The target was pyridoxamine 5'-phosphate oxidase from Actinomycetota.

Target sequence: MATWAEFADAEPDLAAFARERMAGRIVYLATLRLDGGPRVHPVSPWLAAGLLCVSFRDTSPMLREVGRDPRYAFHTAQPWDDHTGDHGEFMARGSLEELAPSHPAVVARPSQTAYGLVHYACSVAEAVATEYTDEEMPVRRRWTAPPSA

Starting binder sequence: DDDAEILNLLKIMLYDFIEEEDDPEIDEEDIKKAFKELQKLADDVIADYSDNEELIELANFISEFLAQFQ

Structure prediction before any mutation:
């Protein structure tokens, strides 16, 4: 698996597209319940210190669930709206790794430091973007993290 | 955009409180903590974002909603 920075270094245009799909938006994060069933939860991701980050309330059942099985997938909430030029969506999967409250990625976003939140970096095992155009079939771009070197 | 970030945090923390308050497996102490943190966020928004109508409207709604739990 890779950090966001490693993904962006390997695929700068794909990462820029993905960043635009997430900017100022809620995305939907899938994780695993204790019984192995899926859970989907809205999150507000951010990029800082080379990491893609999400947070949960420290009272959320997701903390225990992620502690047992850290696998995630997420998908942007992408409206079909030709008038805005916002023509696409981004998905990633990988693992969540808890960040210390003092981590540079956490302190870079002051709203994350005051309200009983626990913070995670999203490692990237696979990233997929889909670009919709008016004229042709959607264009999909996929990146898969190289095996551990 | 800081305002969009705060709006999303208000929405997500409200969603989390409602989900946790409705869950019989969440103990009362955690619900009180969730209440306190959501109220703190709403109060900070009212104090710091007074010129953002959308943020203030949601923060006031949250404060009124939380008042029914006291």

All structures and binding outcomes described here were predicted computationally rather than measured.

The first design introduced I6L and E37A into the starting binder, which served as the current lead. I6, in helix 1, grazed target S111, and E37, in helix 2, lay against target Y115 and G116. Neither the variant nor the lead was predicted to be the better binder, and the lead was retained. L6 remained peripheral and A37 still reached Y115, suggesting that the full glutamate side chain was dispensable.

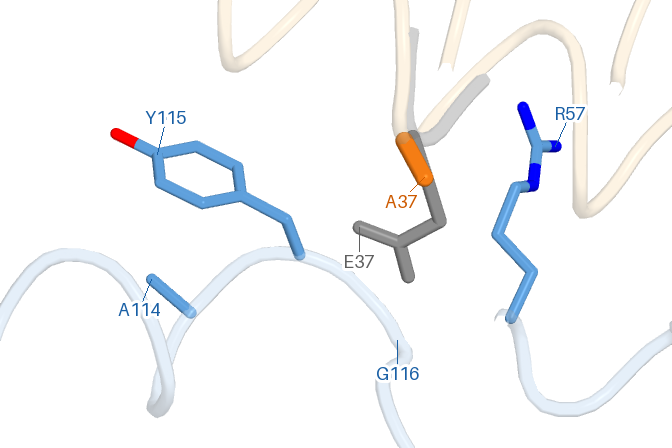
E37A near target R57, Y115 and G116, with the old side chain in gray, the new one in orange and target residues in blue. Here and below, any dashes link polar atoms that lie close in one sampled model; the text goes by what most predictions agree on, which may be fewer bonds.

The next design combined I6V with I12A. Binder I12, in helix 1, packed against target I26, P42, V43 and S44. The modelled interaction lost a great deal of strength, and the pair was discarded. V6 stayed marginal, while A12 scarcely reached the patch and binder D16 and E20 lost their hydrogen bonds. Loss of nonpolar bulk at position 12 was the likelier cause, although it was not tested alone.

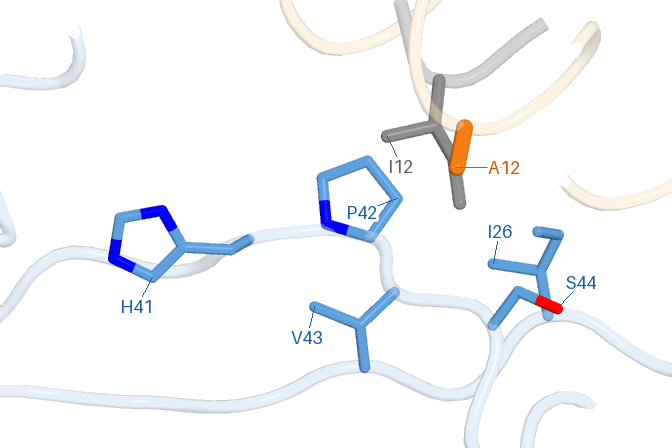
I12A with target I26, P42, V43 and S44.

I26F and L41E altered a binder loop residue at the edge of target P61 and a helix 2 residue resting on target Y115. Predicted binding was diminished, and neither was kept. F26 packed more fully on P61, but E41 left Y115 to hydrogen-bond with target T113, and binder E5 lost its salt bridge to target R109. Replacing a nonpolar neighbor of the tyrosine with a charge may have shifted the binder.

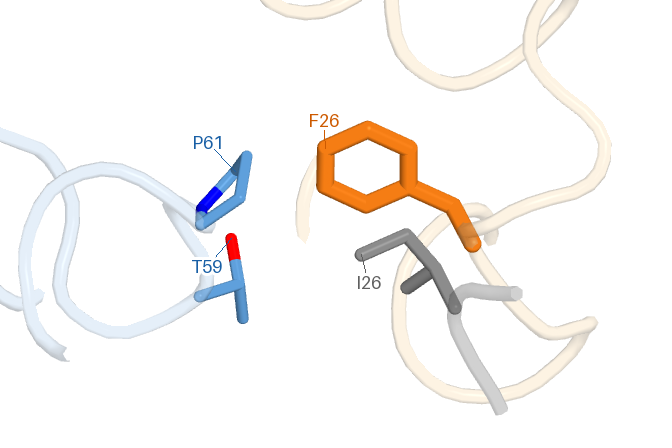
I26F with target T59 and P61.

L9E and K33L were tested together. Binder L9, in helix 1, contacted target S111 and Y115, while K33, in helix 2, lay on target D58 and T59 and formed a salt bridge with D58. Computed binding went down sharply, and the lead stood. The binder adopted a different pose, with E9 against target Q112 and L33 against Y115. Losing either the nonpolar contact or the charge pair could have been responsible.

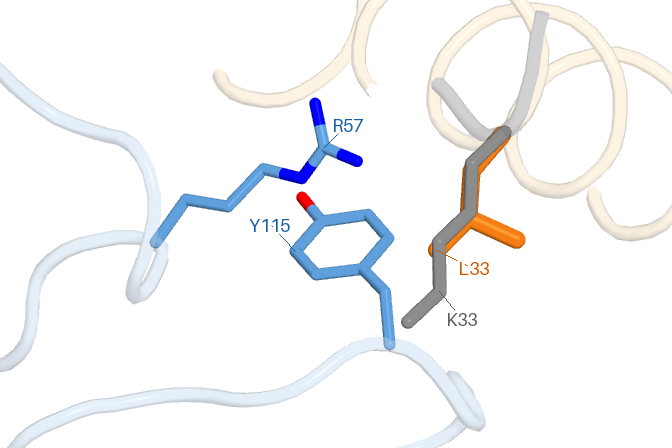
K33L with target R57 and Y115, the old binder superimposed on the new pose.

In another design, Y15F changed a helix 1 residue lying on target H41 and P42, and K40E changed a helix 2 residue lying on target Y115. Taken together, they appeared binding-neutral in the prediction and were not adopted. Both new side chains kept those contacts, so neither the hydroxyl at position 15 nor the positive charge at position 40 seemed necessary.

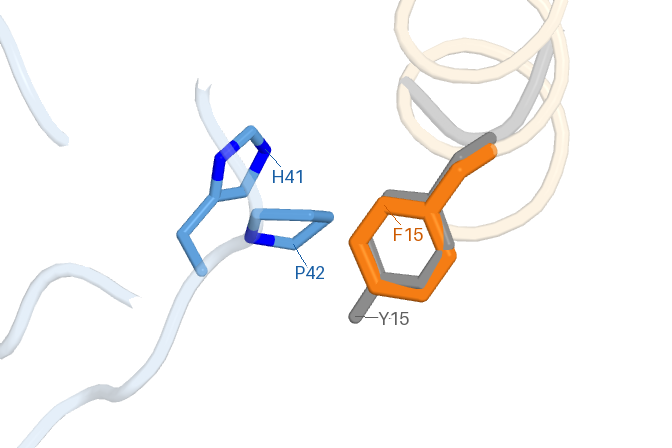
Y15F with target H41 and P42.

L9V shortened the leucine that touched target S111 and Y115, and the accompanying E20H replaced a helix 1 glutamate hydrogen-bonded to target T59. Of the two designs, the current lead was by far the better predicted binder, and it was kept. The variant could not be placed reliably on the target, so its contacts offered no explanation.

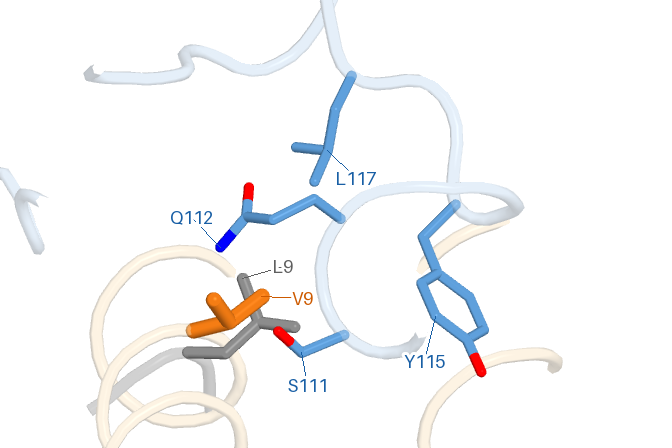
L9V with target S111, Q112, Y115 and L117.

E5K reversed the charge of a helix 1 residue that formed a salt bridge with target R109 and a hydrogen bond with target S111. The modelled interaction weakened greatly, and the substitution was rejected. K5 lacked both bonds and placed a positive charge near R109, which probably turned attraction into repulsion.

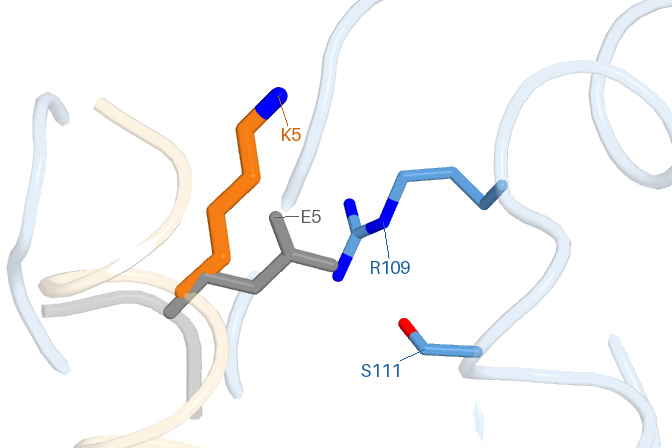
E5K with target R109 and S111.

The same partner of target R109 was replaced in a design combining E5W with D30L, the latter at a helix 2 contact with target T59. Binding was predicted to be diminished, and the pair was dropped. W5 spread over target S44, W46, R109 and Q112 and still hydrogen-bonded to S111, while L30 stayed on T59. The added surface may not have compensated for the missing salt bridge and the displacement of binder L9 from S111 and Y115.

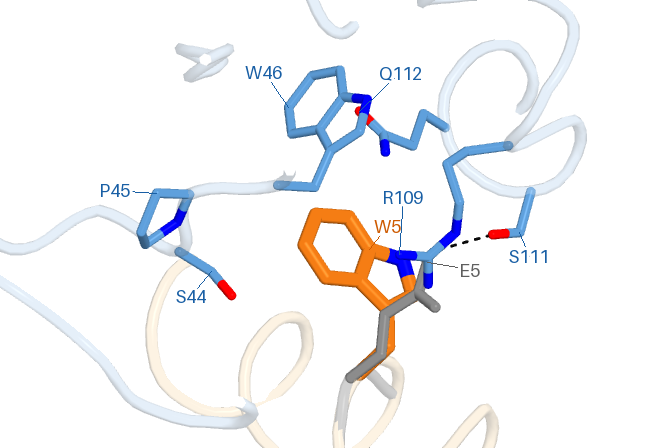
E5W with target S44, W46, R109, S111 and Q112.

K40M removed the charge from the binder lysine resting on target Y115. Predicted binding stayed put, as did the lead. M40 maintained the contact. Lysine, glutamate and methionine all being tolerated suggested that the aliphatic stretch of the side chain was sufficient here.

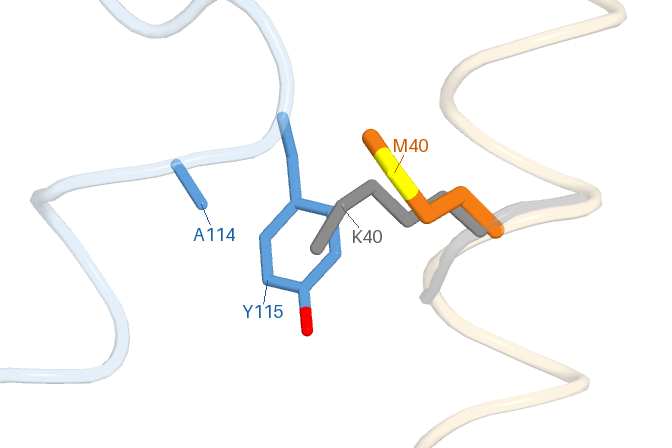
K40M with target A114 and Y115.

A34S modified a helix 2 residue at the margin of target R57 and T59, and E57D shortened a helix 3 residue with no persistent target contact. As a pair, they appeared neutral for modelled binding and were not carried forward. D57 made no lasting contact either, but S34 hydrogen-bonded to both target residues. These bonds may merely have replaced similar ones with water.

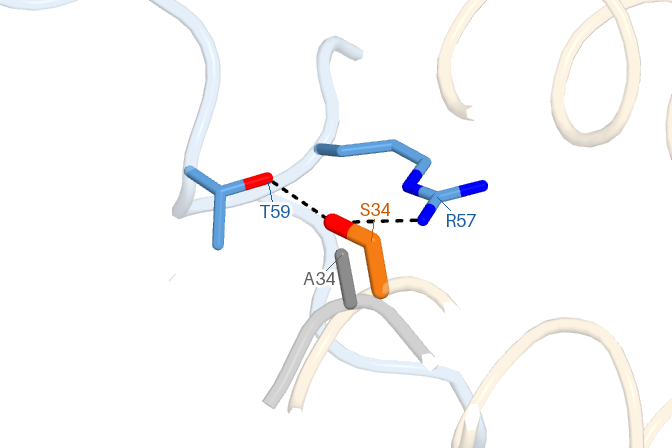
A34S with target R57 and T59.

E20K was then applied to the binder glutamate that packed against and hydrogen-bonded to target T59. The current lead was predicted to bind much better than this variant and was retained. K20 preserved both contacts, but binder D16 lost its hydrogen bond to target H41, and L9 and K33 also lost contacts. An added positive charge in the region of target R57 may have unsettled the interface.

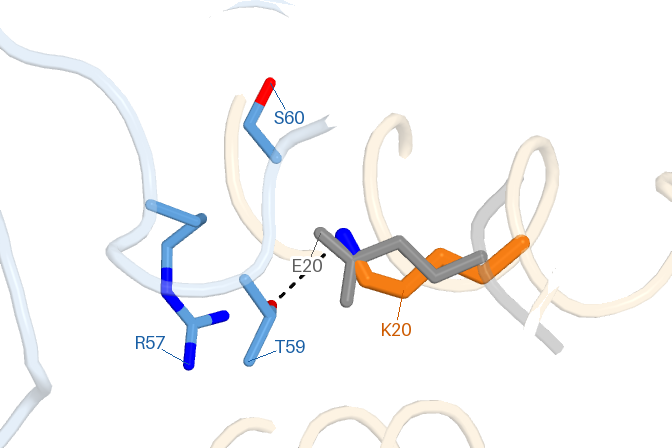
E20K with target R57, T59 and S60.

E5R and L9Q replaced the binder's partner for target R109 and the leucine against target S111 and Y115. The computed interaction lost much of its strength, and both were discarded. R5 only brushed target P110, and Q9 only skimmed target Q112, Y115 and L117. The start of helix 1 had apparently loosened, consistent with the loss of both a charge pair and a nonpolar anchor.

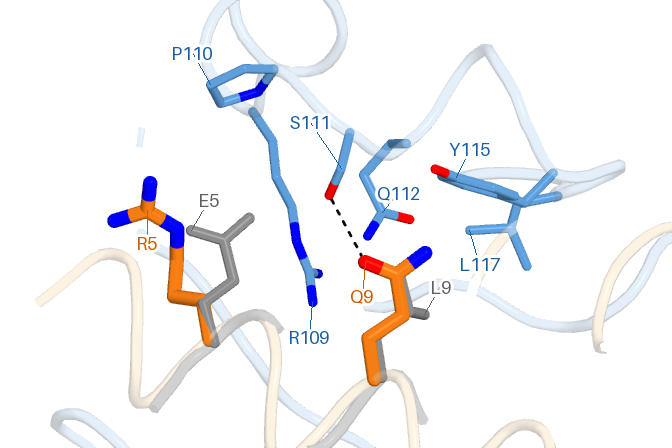
L9Q and E5R with target R109, P110, S111, Q112, Y115 and L117.

M13R was combined with A34Q. Binder M13, in helix 1, packed against target R57 and Y115, and A34 lay just within reach of target R57 and T59. Predicted binding was diminished, leaving the lead unchanged. Both new side chains met R57, and R13 hydrogen-bonded to the Y115 backbone, but binder E20 lost its bond to T59. Crowding or repulsion around R57 was a plausible cause.

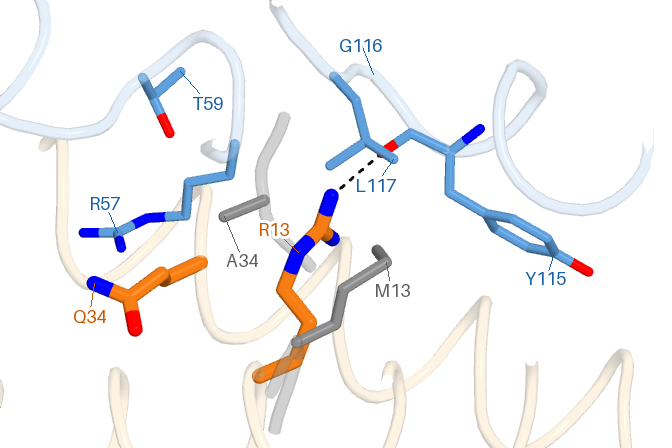
M13R and A34Q with target R57, T59 and Y115.

L9F enlarged the binder leucine contacting target S111 and Y115. Modelled binding went down, and the substitution was not kept. F9 touched Y115 and target L117 instead of S111, and binder K33 no longer packed against target D58. Since the ring was also nonpolar, the site appeared to select for leucine's size and shape.

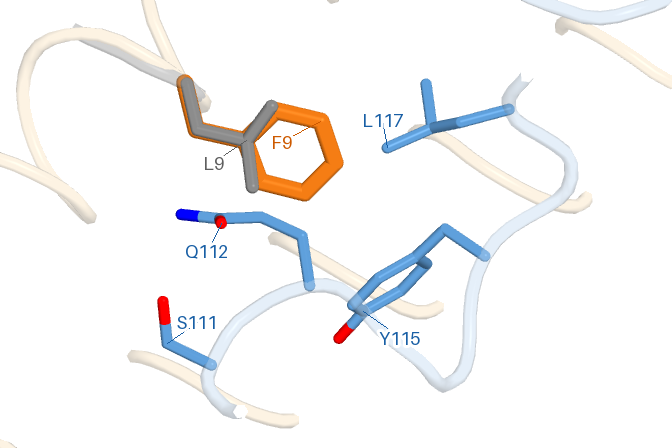
L9F with target S111, Y115 and L117.

D2E lengthened a helix 1 residue with no stable target contact, while E37D shortened the binder glutamate on target Y115 and G116. Together they appeared to favor binding in the prediction, and this design became the current lead. E2 still made no stable contact. D37 kept Y115, gave up G116 and sat near the like-charged target D58. These contacts did not explain the gain, and neither substitution was tested alone.

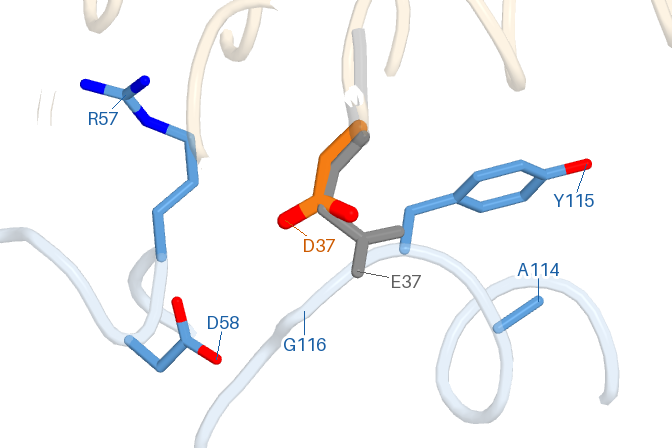
E37D with target R57, D58, Y115 and G116.

I26V trimmed a binder loop residue that, in this lead, packed against target P61. Of the two designs, the variant was the better predicted binder, and it took over as lead. V26 kept the proline contact, while binder I12 lost its contact with target P42. The smaller side chain may have let the loop settle more comfortably, although the contacts showed no clear cause.

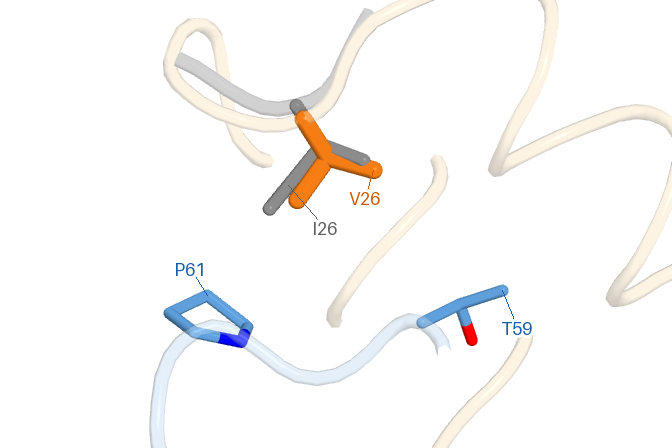
I26V with target T59 and P61.

E5D shortened the binder residue paired with target R109. The modelled interaction kept the strength of the current lead, which was not replaced. D5 retained the packing and the salt bridge. Alongside the lysine, arginine and tryptophan variants, this suggested that negative charge mattered more than length.

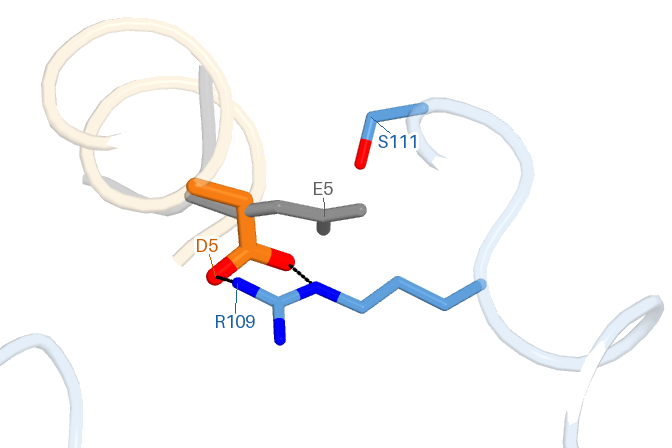
E5D with target R109 and S111.

E19D shortened a helix 1 residue on the fringe of target R39 and H41. Predicted binding was preserved, and the lead was again retained. D19 made no persistent contact, implying that the original one had contributed little.

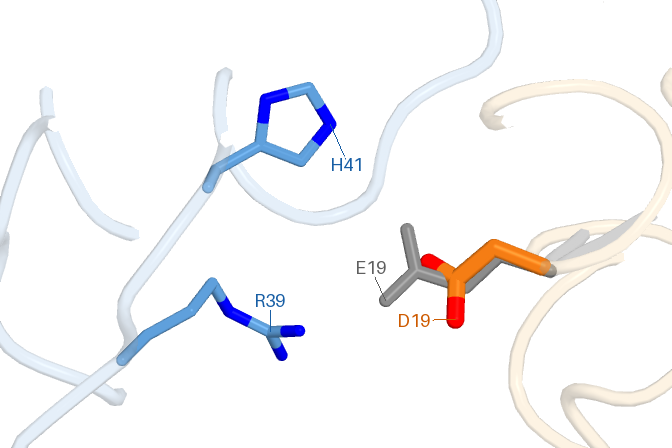
E19D with target R39 and H41.

The best design overall carried D2E, I26V and E37D and was predicted to bind better than the starting binder. Its interface was modelled with confidence and included a salt bridge between binder D37 and target R57.

Final binder sequence: DEDAEILNLLKIMLYDFIEEEDDPEVDEEDIKKAFKDLQKLADDVIADYSDNEELIELANFISEFLAQFQ

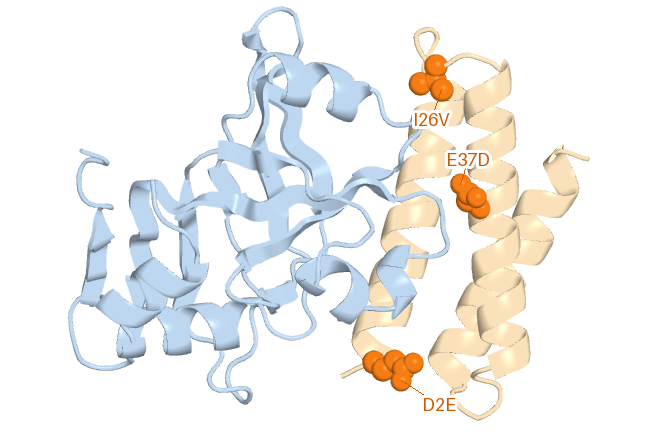
The final complex, with the target in pale blue, the binder in pale orange and the side chains that differ from the start as orange spheres.

Overall, the predictions favored an interface carried by binder helices 1 and 2. In helix 1, they favored an acid at position 5 facing target R109, leucine at 9 against target S111 and Y115, and glutamate over lysine at 20 beside target T59. Evidence from paired substitutions supported a bulky nonpolar residue at 12 on target I26, V43 and S44, and methionine at 13 against target R57 and Y115. Position 15 accepted either tyrosine or phenylalanine.

In the loop, valine was preferred at position 26 against target P61. In helix 2, the best model had lysine at 33 paired with target D58, aspartate at 37 beside target R57, and leucine at 41 on target Y115, although none was varied alone. Binder positions 19 and 40 tolerated the changes tried. The predictions argued against positive charge at 5, 13 or 20, against a small residue at 12, and against larger side chains that gained contacts while displacing existing ones.